Researcher: What is the target, and where does the binder sit?

Modeller: The target is type III pantothenate kinase from Cereibacter sphaeroides. A 63-residue minibinder is modelled against a helical patch and nearby loops, where hydrophobic side chains lie among arginines and lysines. Structures and binding effects alike are computed predictions, so experiments might show something different.

Researcher: The target sequence is: MLLAIDCGNTNTVFSIWDGTQFLATWRIATDHKRTADEYHVWLSTLLSLTRIEARITEAVISSTVPRVVFNLRVLCNRYYDCRPLVVGKPECRLPVAPRVDQGTTVGPDRLVNTVAGYHLHGGNLIVVDFGTATTFDVVDADGAYIGGVIAPGVNLSLEALHMAAAALPHVDVTKPPHAIGTNTVACIQSGVYWGYIGLVEGIVRQIRLERHAPMKVIATGGLAPLFDQGFDLFDKVEDDLTMQGLVLIHQYNKELE

The starting binder is: GSMTLREVAEGLGPDPDDVVAEARRQGLDRAADEPIEYTEDNFDEFAQQMEDIADGAEARRRQ

Co-folded model of the target and the binder:
Amino acid sequence: MLLAIDCGNTNTVFSIWDGTQFLATWRIATDHKRTADEYHVWLSTLLSLTRIEARITEAVISSTVPRVVFNLRVLCNRYYDCRPLVVGKPECRLPVAPRVDQGTTVGPDRLVNTVAGYHLHGGNLIVVDFGTATTFDVVDADGAYIGGVIAPGVNLSLEALHMAAAALPHVDVTKPPHAIGTNTVACIQSGVYWGYIGLVEGIVRQIRLERHAPMKVIATGGLAPLFDQGFDLFDKVEDDLTMQGLVLIHQYNKELE
Amino acid sequence: GSMTLREVAEGLGPDPDDVVAEARRQGLDRAADEPIEYTEDNFDEFAQQMEDIADGAEARRRQ
């Protein structure tokens, strides 16, 4: 079986792929200090509880956190006797080529989403990810990554607002009943909900104008369904875009052998 | 904290002798059991260096 690992700044996600489907997906808080042994105890317990008996023999990793990659590689070697494929390393070949300025490094998570998005939907494509940041990644008709946009994440914006005015309450992201709030909680909810709809619409509009072409828009990330309500912002919401991309990259590299 | 090239090899998979030889090629001349110091502040850079050494050792073995 293939172990796919997506390490973001907040959560590290582990998925088991059997060659045809995902059998399980688990999330743990990202911790720079977590050892390979701690990952093993946690993962082996979850495998036992879900009664997944087949062996992990291969792994693929995408991470924005360098320290976590080292410990995840130790996990794979020590407990699964495999050398993981790491997105962003030279030996990891991608089925897309970035067309960005010389010396620019595109985050591995953004490239992984590009691979999956293009595979599922074709190009001209905009991939919107509601993660730690809100990112927009643009794929042309030929499947090339041609650039993108980075905006603040929804939860980061809420945290910044709370930090700037300590009297303001912590507020969950939800669609308010009215655009004009009549209490502080409703005001904050409206600003975040309608503000991010406007942010997405404004950025997509500018990208479409620049590209002079119709563009499909797909969304991923846990908050994407919230913004899909009552508006045609997205052609599709994809729950496991990153994990699908990791499987596709692993398959691509295996075929190149 | 500290780590040795033997510990790096055991963690990442390549043979310790190959890791020591590759570390020397990359400019880090240490015996297999000689400690290499790191701090909390520079661990990310240290981890990247160790990974580059292990990856280089593995790439050479596959030639």
């Amino acid at each position: 079986m293939l172990l796919a690992i997506d390490c973001g700044n907040t959560n590290t996600v582990f998925s088991i792929w059997d060659g045809t489907q995902f059998l399980a997906t688990w999330r743990i808080a990202t911790d720079h200090k977590r050892t390979a042994d701690e990952y093993h105890v946690w993962l082996s317990t979850l495998l036992s509880l879900t009664r997944i008996e087949a062996r992990i023999t291969e792994a693929v990793i995408s991470s924005t956190v360098p320290r976590v990659v080292f410990n995840l590689r130790v996990l794979c070697n020590r407990y699964y006797d495999c050398r993981p494929l790491v997105v962003g390393k030279p030996e990891c070949r991608l089925p897309v080529a970035p067309r960005v300025d010389q010396g620019t490094t595109v985050g591995p998570d953004r490239l992984v989403n590009t691979v999956a998005g293009y595979h599922l939907h074709g190009g001209n494509l905009i991939v919107v990810d509601f993660g730690t940041a809100t990112t927009f990644d643009v794929v042309d008709a030929d499947g090339a990554y041609i650039g993108g946009v980075i905006a603040p994440g929804v939860n980061l914006s809420l945290e910044a607002l709370h930090m700037a005015a300590a009297a303001l309450p912590h507020v969950d992201v939800t669609k308010p009943p009215h655009a004009i709030g009549t209490n502080t909680v409703a005001c904050i909810q409206s600003g975040v909900y309608w503000g991010y709809i406007g942010l997405v619409e404004g950025i997509v509009r500018q990208i479409r104008l620049e590209r002079h072409a119709p563009m499909k828009v797909i969304a991923t990330g846990g908050l994407a369904p919230l913004f899909d309500q009552g508006f045609d912002l997205f052609d599709k919401v994809e729950d496991d875009l990153t994990m699908q991309g990791l499987v596709l990259i692993h398959q691509y590299n295996k075929e190149l052998e | 904290g500290s780590m040795t090239l033997r510990e790096v090899a055991e963690g990442l998979g390549p043979d310790p002798d190959d890791v020591v030889a590759e570390a020397r090629r990359q400019g880090l001349d240490r015996a297999a059991d000689e400690p290499i110091e790191y701090t909390e502040d520079n661990f990310d850079e240290f981890a990247q260096q160790m990974e580059d050494i292990a990856d280089g050792a593995e790439a050479r073995r596959r030639q």

How do they meet?

Modeller: Binder Met3, Leu12, Ala47 and Glu51 gather around target Phe70, while the binder's first helix makes backbone hydrogen bonds to target Asn77. Binder Glu40 and Asp44 pair with target Arg67, and acidic residues further along the third helix face target Arg73, Arg83 and Lys89.

Researcher: Consider Glu10Asp, in the binder's first helix. Does it raise, lower, or preserve binding?

Modeller: It is predicted to preserve it. Both residues hydrogen-bond to target Asn77 through the backbone, which probably explains why a shorter side chain matters little. The starting design remains the incumbent, the best so far.

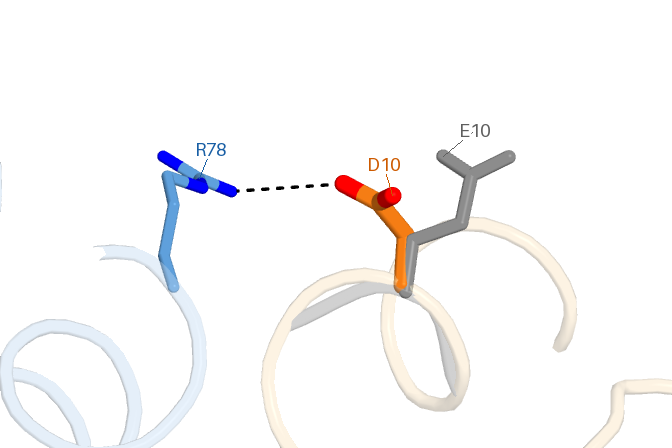
Glu10Asp near target Arg78, with the old side chain gray, the new one orange and target residues blue. These views use one predicted model apiece and draw its polar contacts as dashes; the text goes by what most predictions agree on, which may be fewer bonds.

Researcher: Would Gly13Asn, in the loop after that helix, compromise the binder's hold?

Modeller: Yes, the predicted hold is weaker. Gly13 only grazes target Asn77, and the candidate has no reliable placement. Glycine may allow a backbone turn that other residues adopt less easily.

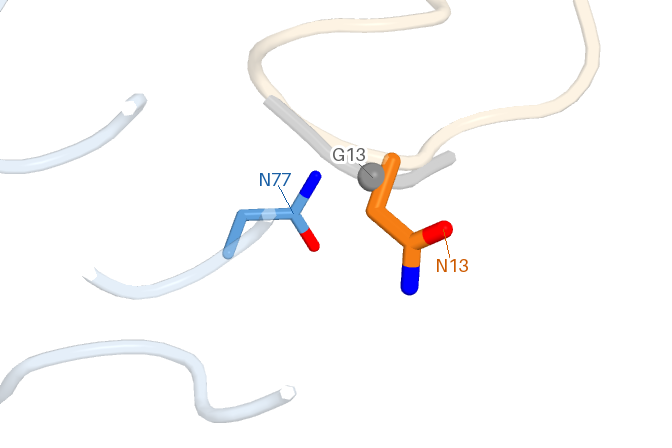
Gly13Asn beside target Asn77.

Researcher: Could Glu40Phe, in the loop before the third helix, weaken the interaction?

Modeller: Yes, it is expected to. The ring rests against target Lys33, but the salt bridge and backbone hydrogen bond to target Arg67 disappear. Binder Asp44 also shifts its packing from target Pro66 to Arg67. The new contacts apparently cannot repay the lost polar ones.

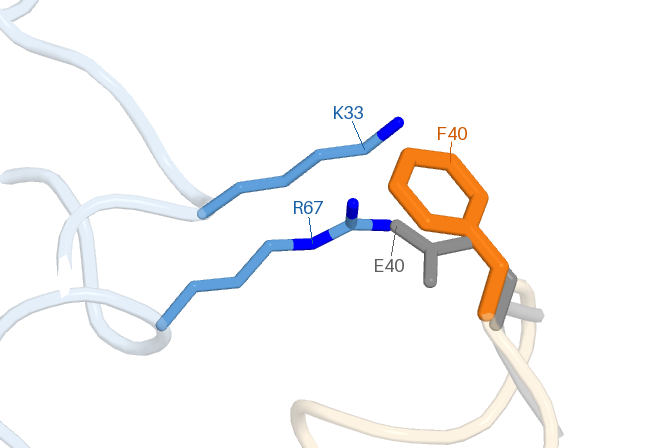
Glu40Phe with target Lys33 and Arg67.

Researcher: True or false: relative to the incumbent, Leu12Pro in the first helix would favor binding.

Modeller: False; predicted binding falls sharply. Leucine lies against target Phe70 and Arg73, whereas this candidate cannot be placed with confidence. Proline has less reach and lacks a backbone amide hydrogen, so it may disturb both packing and helix.

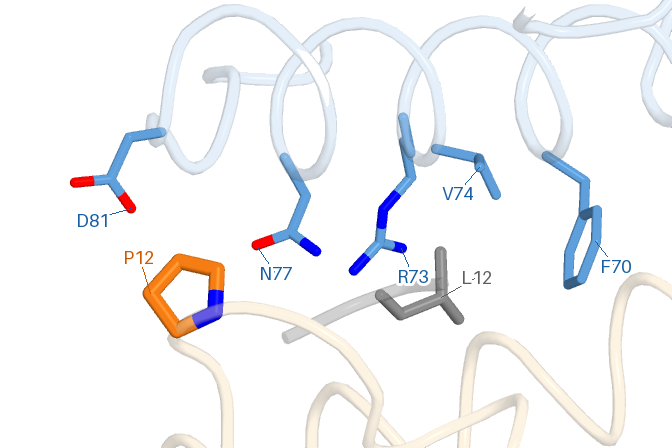
Leu12Pro laid onto the earlier design's pose, near target Phe70, Arg73 and Val74.

Researcher: Any binding penalty from Asp55Glu, in the third helix?

Modeller: Yes, a predicted penalty. Asp55 forms salt bridges with target Arg73, Arg83 and Lys89, despite the like charge of target Glu91 nearby. Glutamate keeps the charge, so its extra length may fit this cluster poorly, though the candidate's position is too uncertain to tell.

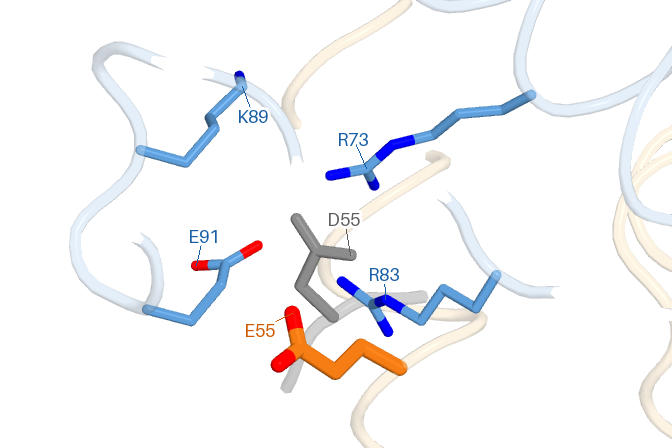
Asp55Glu among target Arg73, Arg83, Lys89 and Glu91.

Researcher: Consider Leu12Glu. Does binding rise, fall, or hold?

Modeller: It falls steeply in the prediction, and no dependable pose emerges. Although target Arg73 offers an opposite charge, a carboxylate is probably a poor substitute for leucine's hydrocarbon against target Phe70.

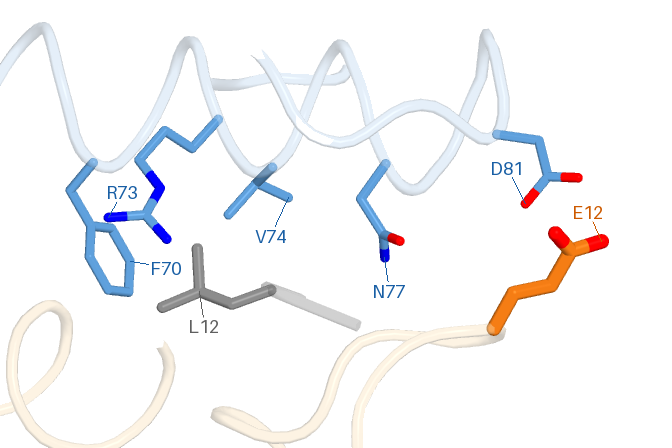
Leu12Glu overlaid on the earlier design's pose, with target Phe70, Arg73 and Asp81.

Researcher: Would Gly13Leu loosen the binder's hold?

Modeller: Yes, the modelled hold is far weaker, with no settled arrangement. Glycine's glancing contact with target Asn77 hardly explains that. Since polar asparagine and nonpolar leucine both lose, the loop may need glycine's small size or flexibility.

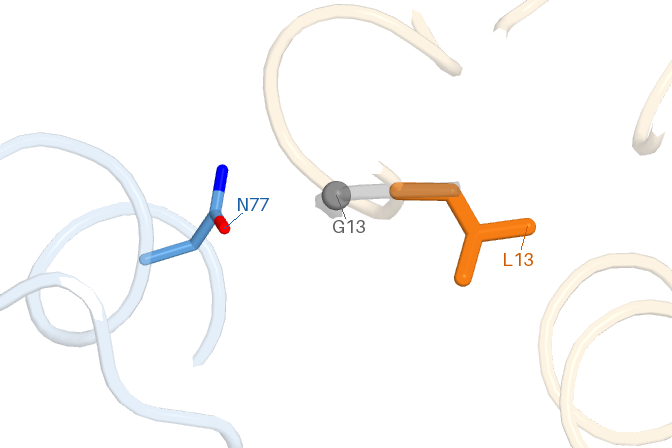
Gly13Leu laid onto the earlier design's pose, beside target Asn77.

Researcher: Could Glu58Lys, late in the third helix, weaken the interaction?

Modeller: Yes, weakening is predicted. Glu58 rests against target Arg83, so lysine would bring a positive charge toward another. Repulsion is plausible, but the candidate's placement is uncertain.

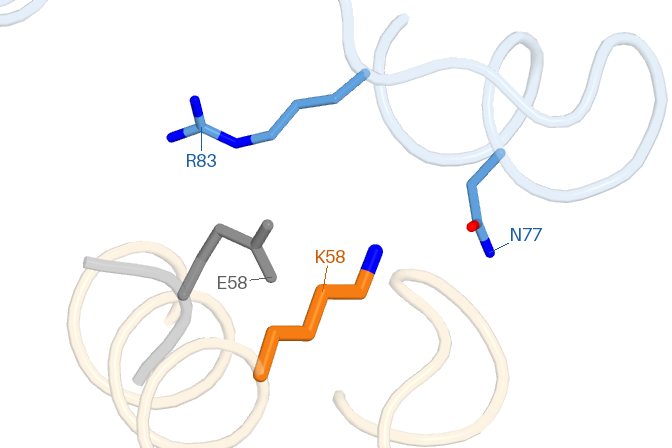
Glu58Lys with target Asn77 and Arg83.

Researcher: True or false: Leu12Tyr would favor binding over the incumbent.

Modeller: False; it is predicted to disfavor binding strongly, and gives no trustworthy pose. Tyrosine offers ample nonpolar surface, so leucine's fit against target Phe70 and Arg73 seems to depend on size and shape too.

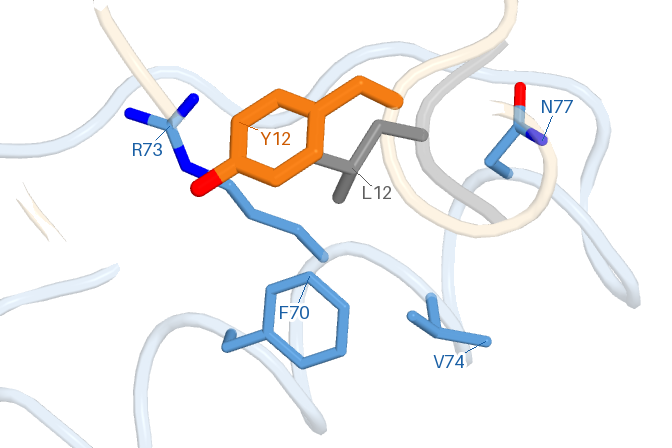
Leu12Tyr near target Phe70, Arg73, Val74 and Asn77.

Researcher: Any penalty from Glu51Tyr, midway along the third helix?

Modeller: Yes, a computed penalty. Glu51 touches target Phe70 and Arg73, hydrogen-bonds to the Phe70 backbone, and forms salt bridges with Arg73 and Lys89. Tyrosine removes the charge and adds a rigid ring that may not fit, although its contacts remain unresolved. The starting design is still the incumbent.

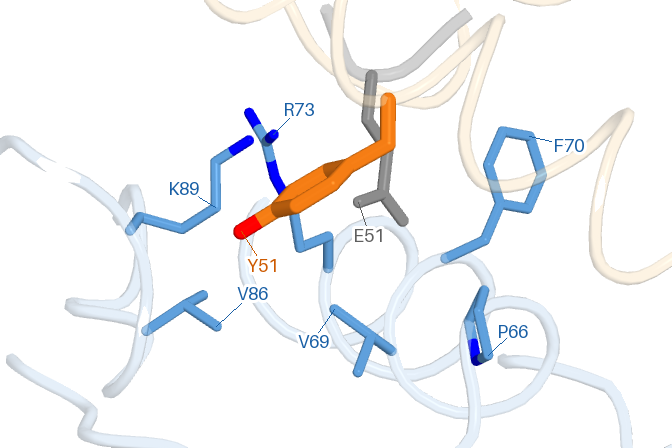
Glu51Tyr among target Pro66, Val69, Phe70, Arg73 and Lys89.

Researcher: Consider Gly11Lys, in the first helix. Does it raise, lower, or preserve binding?

Modeller: It raises predicted binding greatly. The backbone hydrogen bond to target Asn77 stays, and the new side chain lies across target Phe70 and Val74. Binder Asp44 also gains packing against target Arg67. Lysine's hydrocarbon stem probably covers surface that glycine leaves bare, and may steady the helix, outweighing the like charge of nearby target Arg78. This candidate becomes the incumbent.

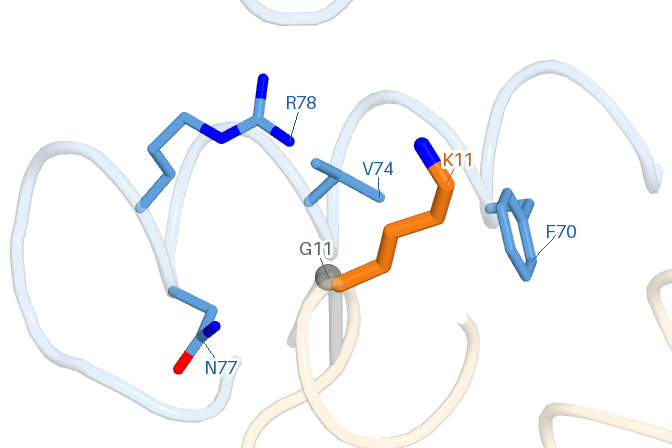
Gly11Lys with target Phe70, Val74, Asn77 and Arg78.

Researcher: Would adding Ala54Tyr, in the third helix, compromise the hold?

Modeller: Yes, according to the prediction. Alanine scarcely reaches target Arg73, while tyrosine packs against it and hydrogen-bonds to it. Binder Gly13, Glu40 and Ala47 gain contacts with target Arg83, Lys33 and Pro66, respectively. However, binder Lys11 and Glu51 both lose contact with target Phe70, which suggests that gains elsewhere cannot make up for uncovering that ring. Alanine stays.

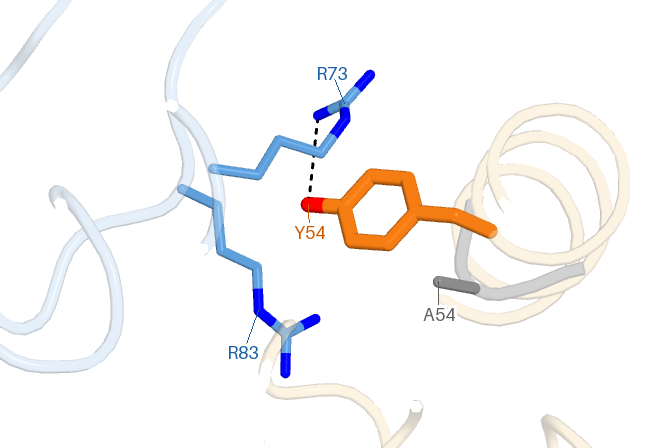
Ala54Tyr beside target Arg73 and Arg83.

Researcher: Could Arg30Val, in a binder loop, weaken the interaction?

Modeller: Unlikely; predicted binding stays similar. Neither residue makes a lasting contact with the target. Binder Asp44 gains a hydrogen bond to the backbone of target Arg67 without evident benefit, and the replacement is not carried forward.

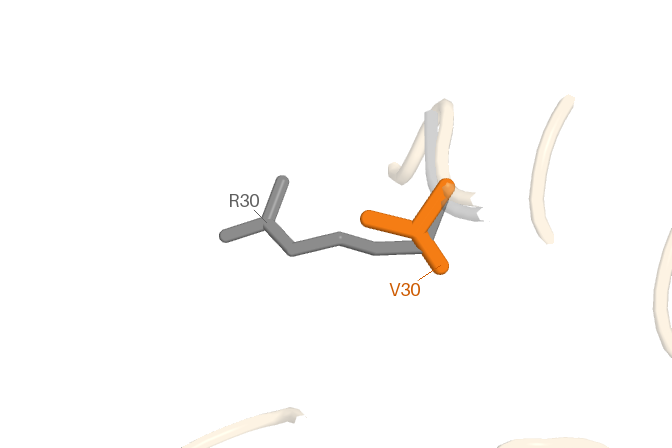
Arg30Val, with no target residue close enough to be drawn.

Researcher: True or false: relative to the incumbent, Lys11Phe would favor binding.

Modeller: False; modelled binding is far poorer. Phenylalanine keeps the packing against target Phe70 and Val74 and the backbone bond to Asn77, and it removes the like charge near Arg78. The contacts therefore don't explain the loss. Lysine's flexibility or water-friendly tip may matter.

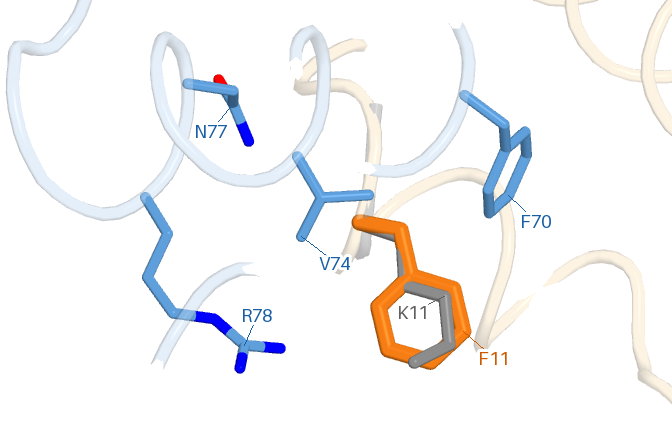
Lys11Phe with target Phe70, Val74, Asn77 and Arg78.

Researcher: Any binding penalty from Glu51Met?

Modeller: None; it's a predicted bonus. Methionine gives up the salt bridge to target Lys89 and the hydrogen bond to the Phe70 backbone, but keeps the packing against Phe70 and Arg73 and extends it to Pro66 and Val69. Binder Ala47 and Gln48 also settle against target Pro66, and binder Asp44 hydrogen-bonds to the backbone of target Arg67. A flexible, nonpolar chain seems to suit this patch better than glutamate or bulky tyrosine. Met51 joins Lys11 in the incumbent.

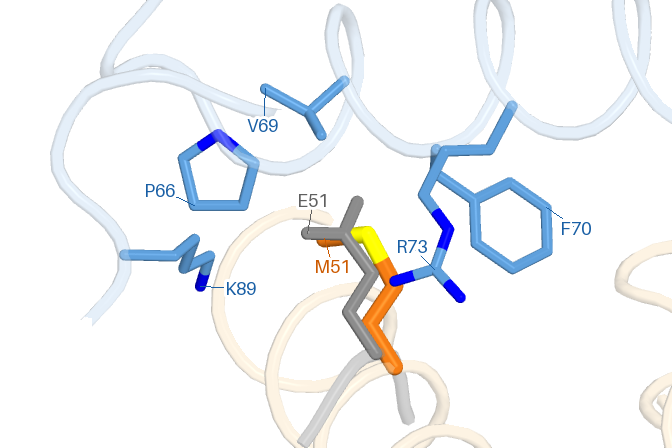
Glu51Met among target Pro66, Val69, Phe70, Arg73 and Lys89.

Researcher: Consider Leu12His. What happens to binding?

Modeller: It is predicted to drop sharply. In this incumbent, leucine packs only against target Phe70. Histidine retains that contact and adds packing and a hydrogen bond with target Arg73, so the contacts alone don't account for the result. As with the other replacements here, losing leucine's aliphatic shape may be the cost.

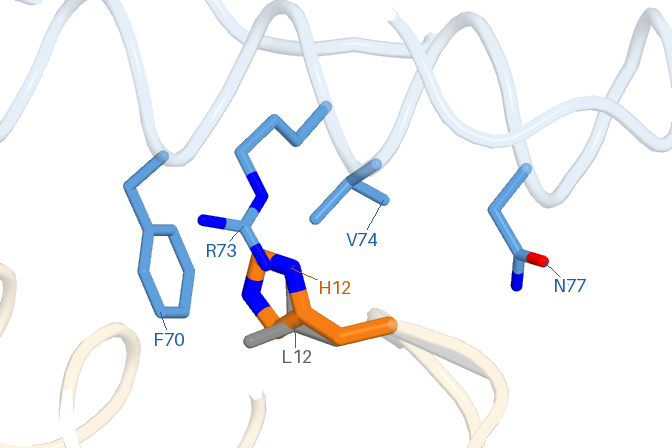
Leu12His near target Phe70, Arg73, Val74 and Asn77.

Researcher: Would Asp44Lys, early in the third helix, compromise the hold?

Modeller: Yes, severely in the prediction. Aspartate engages target Arg67 through packing, a salt bridge and a hydrogen bond to its backbone. Lysine loses these, keeping only the contact with target Pro66. Binder Glu40 also loses its backbone bond to Arg67, and binder Ala47 and Gln48 leave Pro66. Reversing the charge probably unsettles this whole end of the interface.

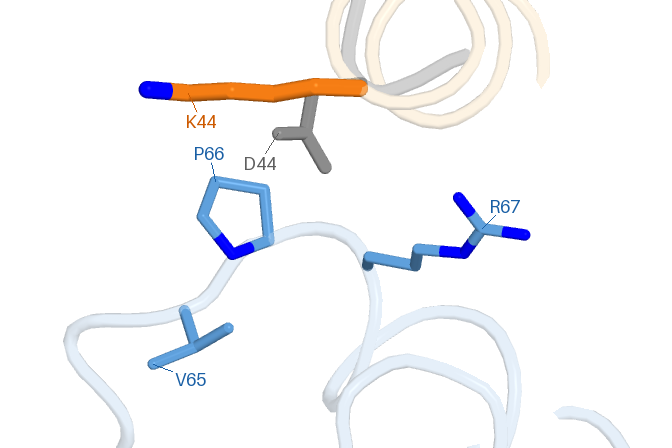
Asp44Lys with target Val65, Pro66 and Arg67.

Researcher: Could Asp55Leu weaken the interaction?

Modeller: Yes, a large loss is expected, and the candidate has no well-defined position on the target. In the incumbent, Asp55 bridges target Arg73 and Arg83. Leucine cannot pair with either, which likely costs more than is gained by removing the like charge near target Glu91.

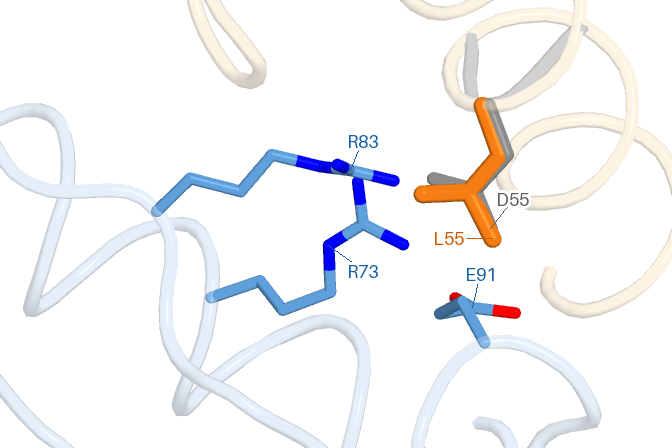
Asp55Leu overlaid on the earlier design's pose, with target Arg73, Arg83 and Glu91.

Researcher: Which design comes out best overall?

Modeller: The one carrying Gly11Lys and Glu51Met. Its predicted binding is far better than the starting design's, and its interface is modelled with confidence.

Its sequence is: GSMTLREVAEKLGPDPDDVVAEARRQGLDRAADEPIEYTEDNFDEFAQQMMDIADGAEARRRQ

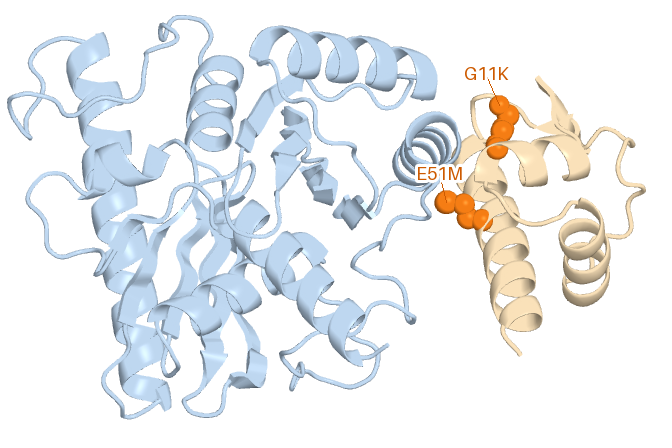
The whole final complex, with the target pale blue, the binder pale orange, and the side chains from Gly11Lys and Glu51Met as orange spheres.

Researcher: What does this target want from a binder?

Modeller: The predictions favor well-fitted nonpolar packing around target Phe70, supplied by binder Met3, Lys11, Leu12, Ala47 and Met51. Lysine at binder position 11 extends that cover to target Val74, and methionine at 51 extends it to target Pro66 and Val69. At both positions a long, flexible chain fares better than the aromatic alternative. Position 12 favors leucine over proline, glutamate, tyrosine and histidine, and the adjoining loop favors glycine at 13.

Around that center, the predictions favor acidic side chains facing the target's arginines: binder Glu40 and Asp44 at Arg67, the short Asp55 at Arg73 and Arg83, and probably Glu58 near Arg83. Binder positions 10 and 11 add backbone hydrogen bonds to target Asn77, with either glutamate or aspartate tolerated at 10. The predictions argue against removing or reversing the charges that face those arginines, and against bulky replacements that gain new contacts at the expense of the packing around target Phe70.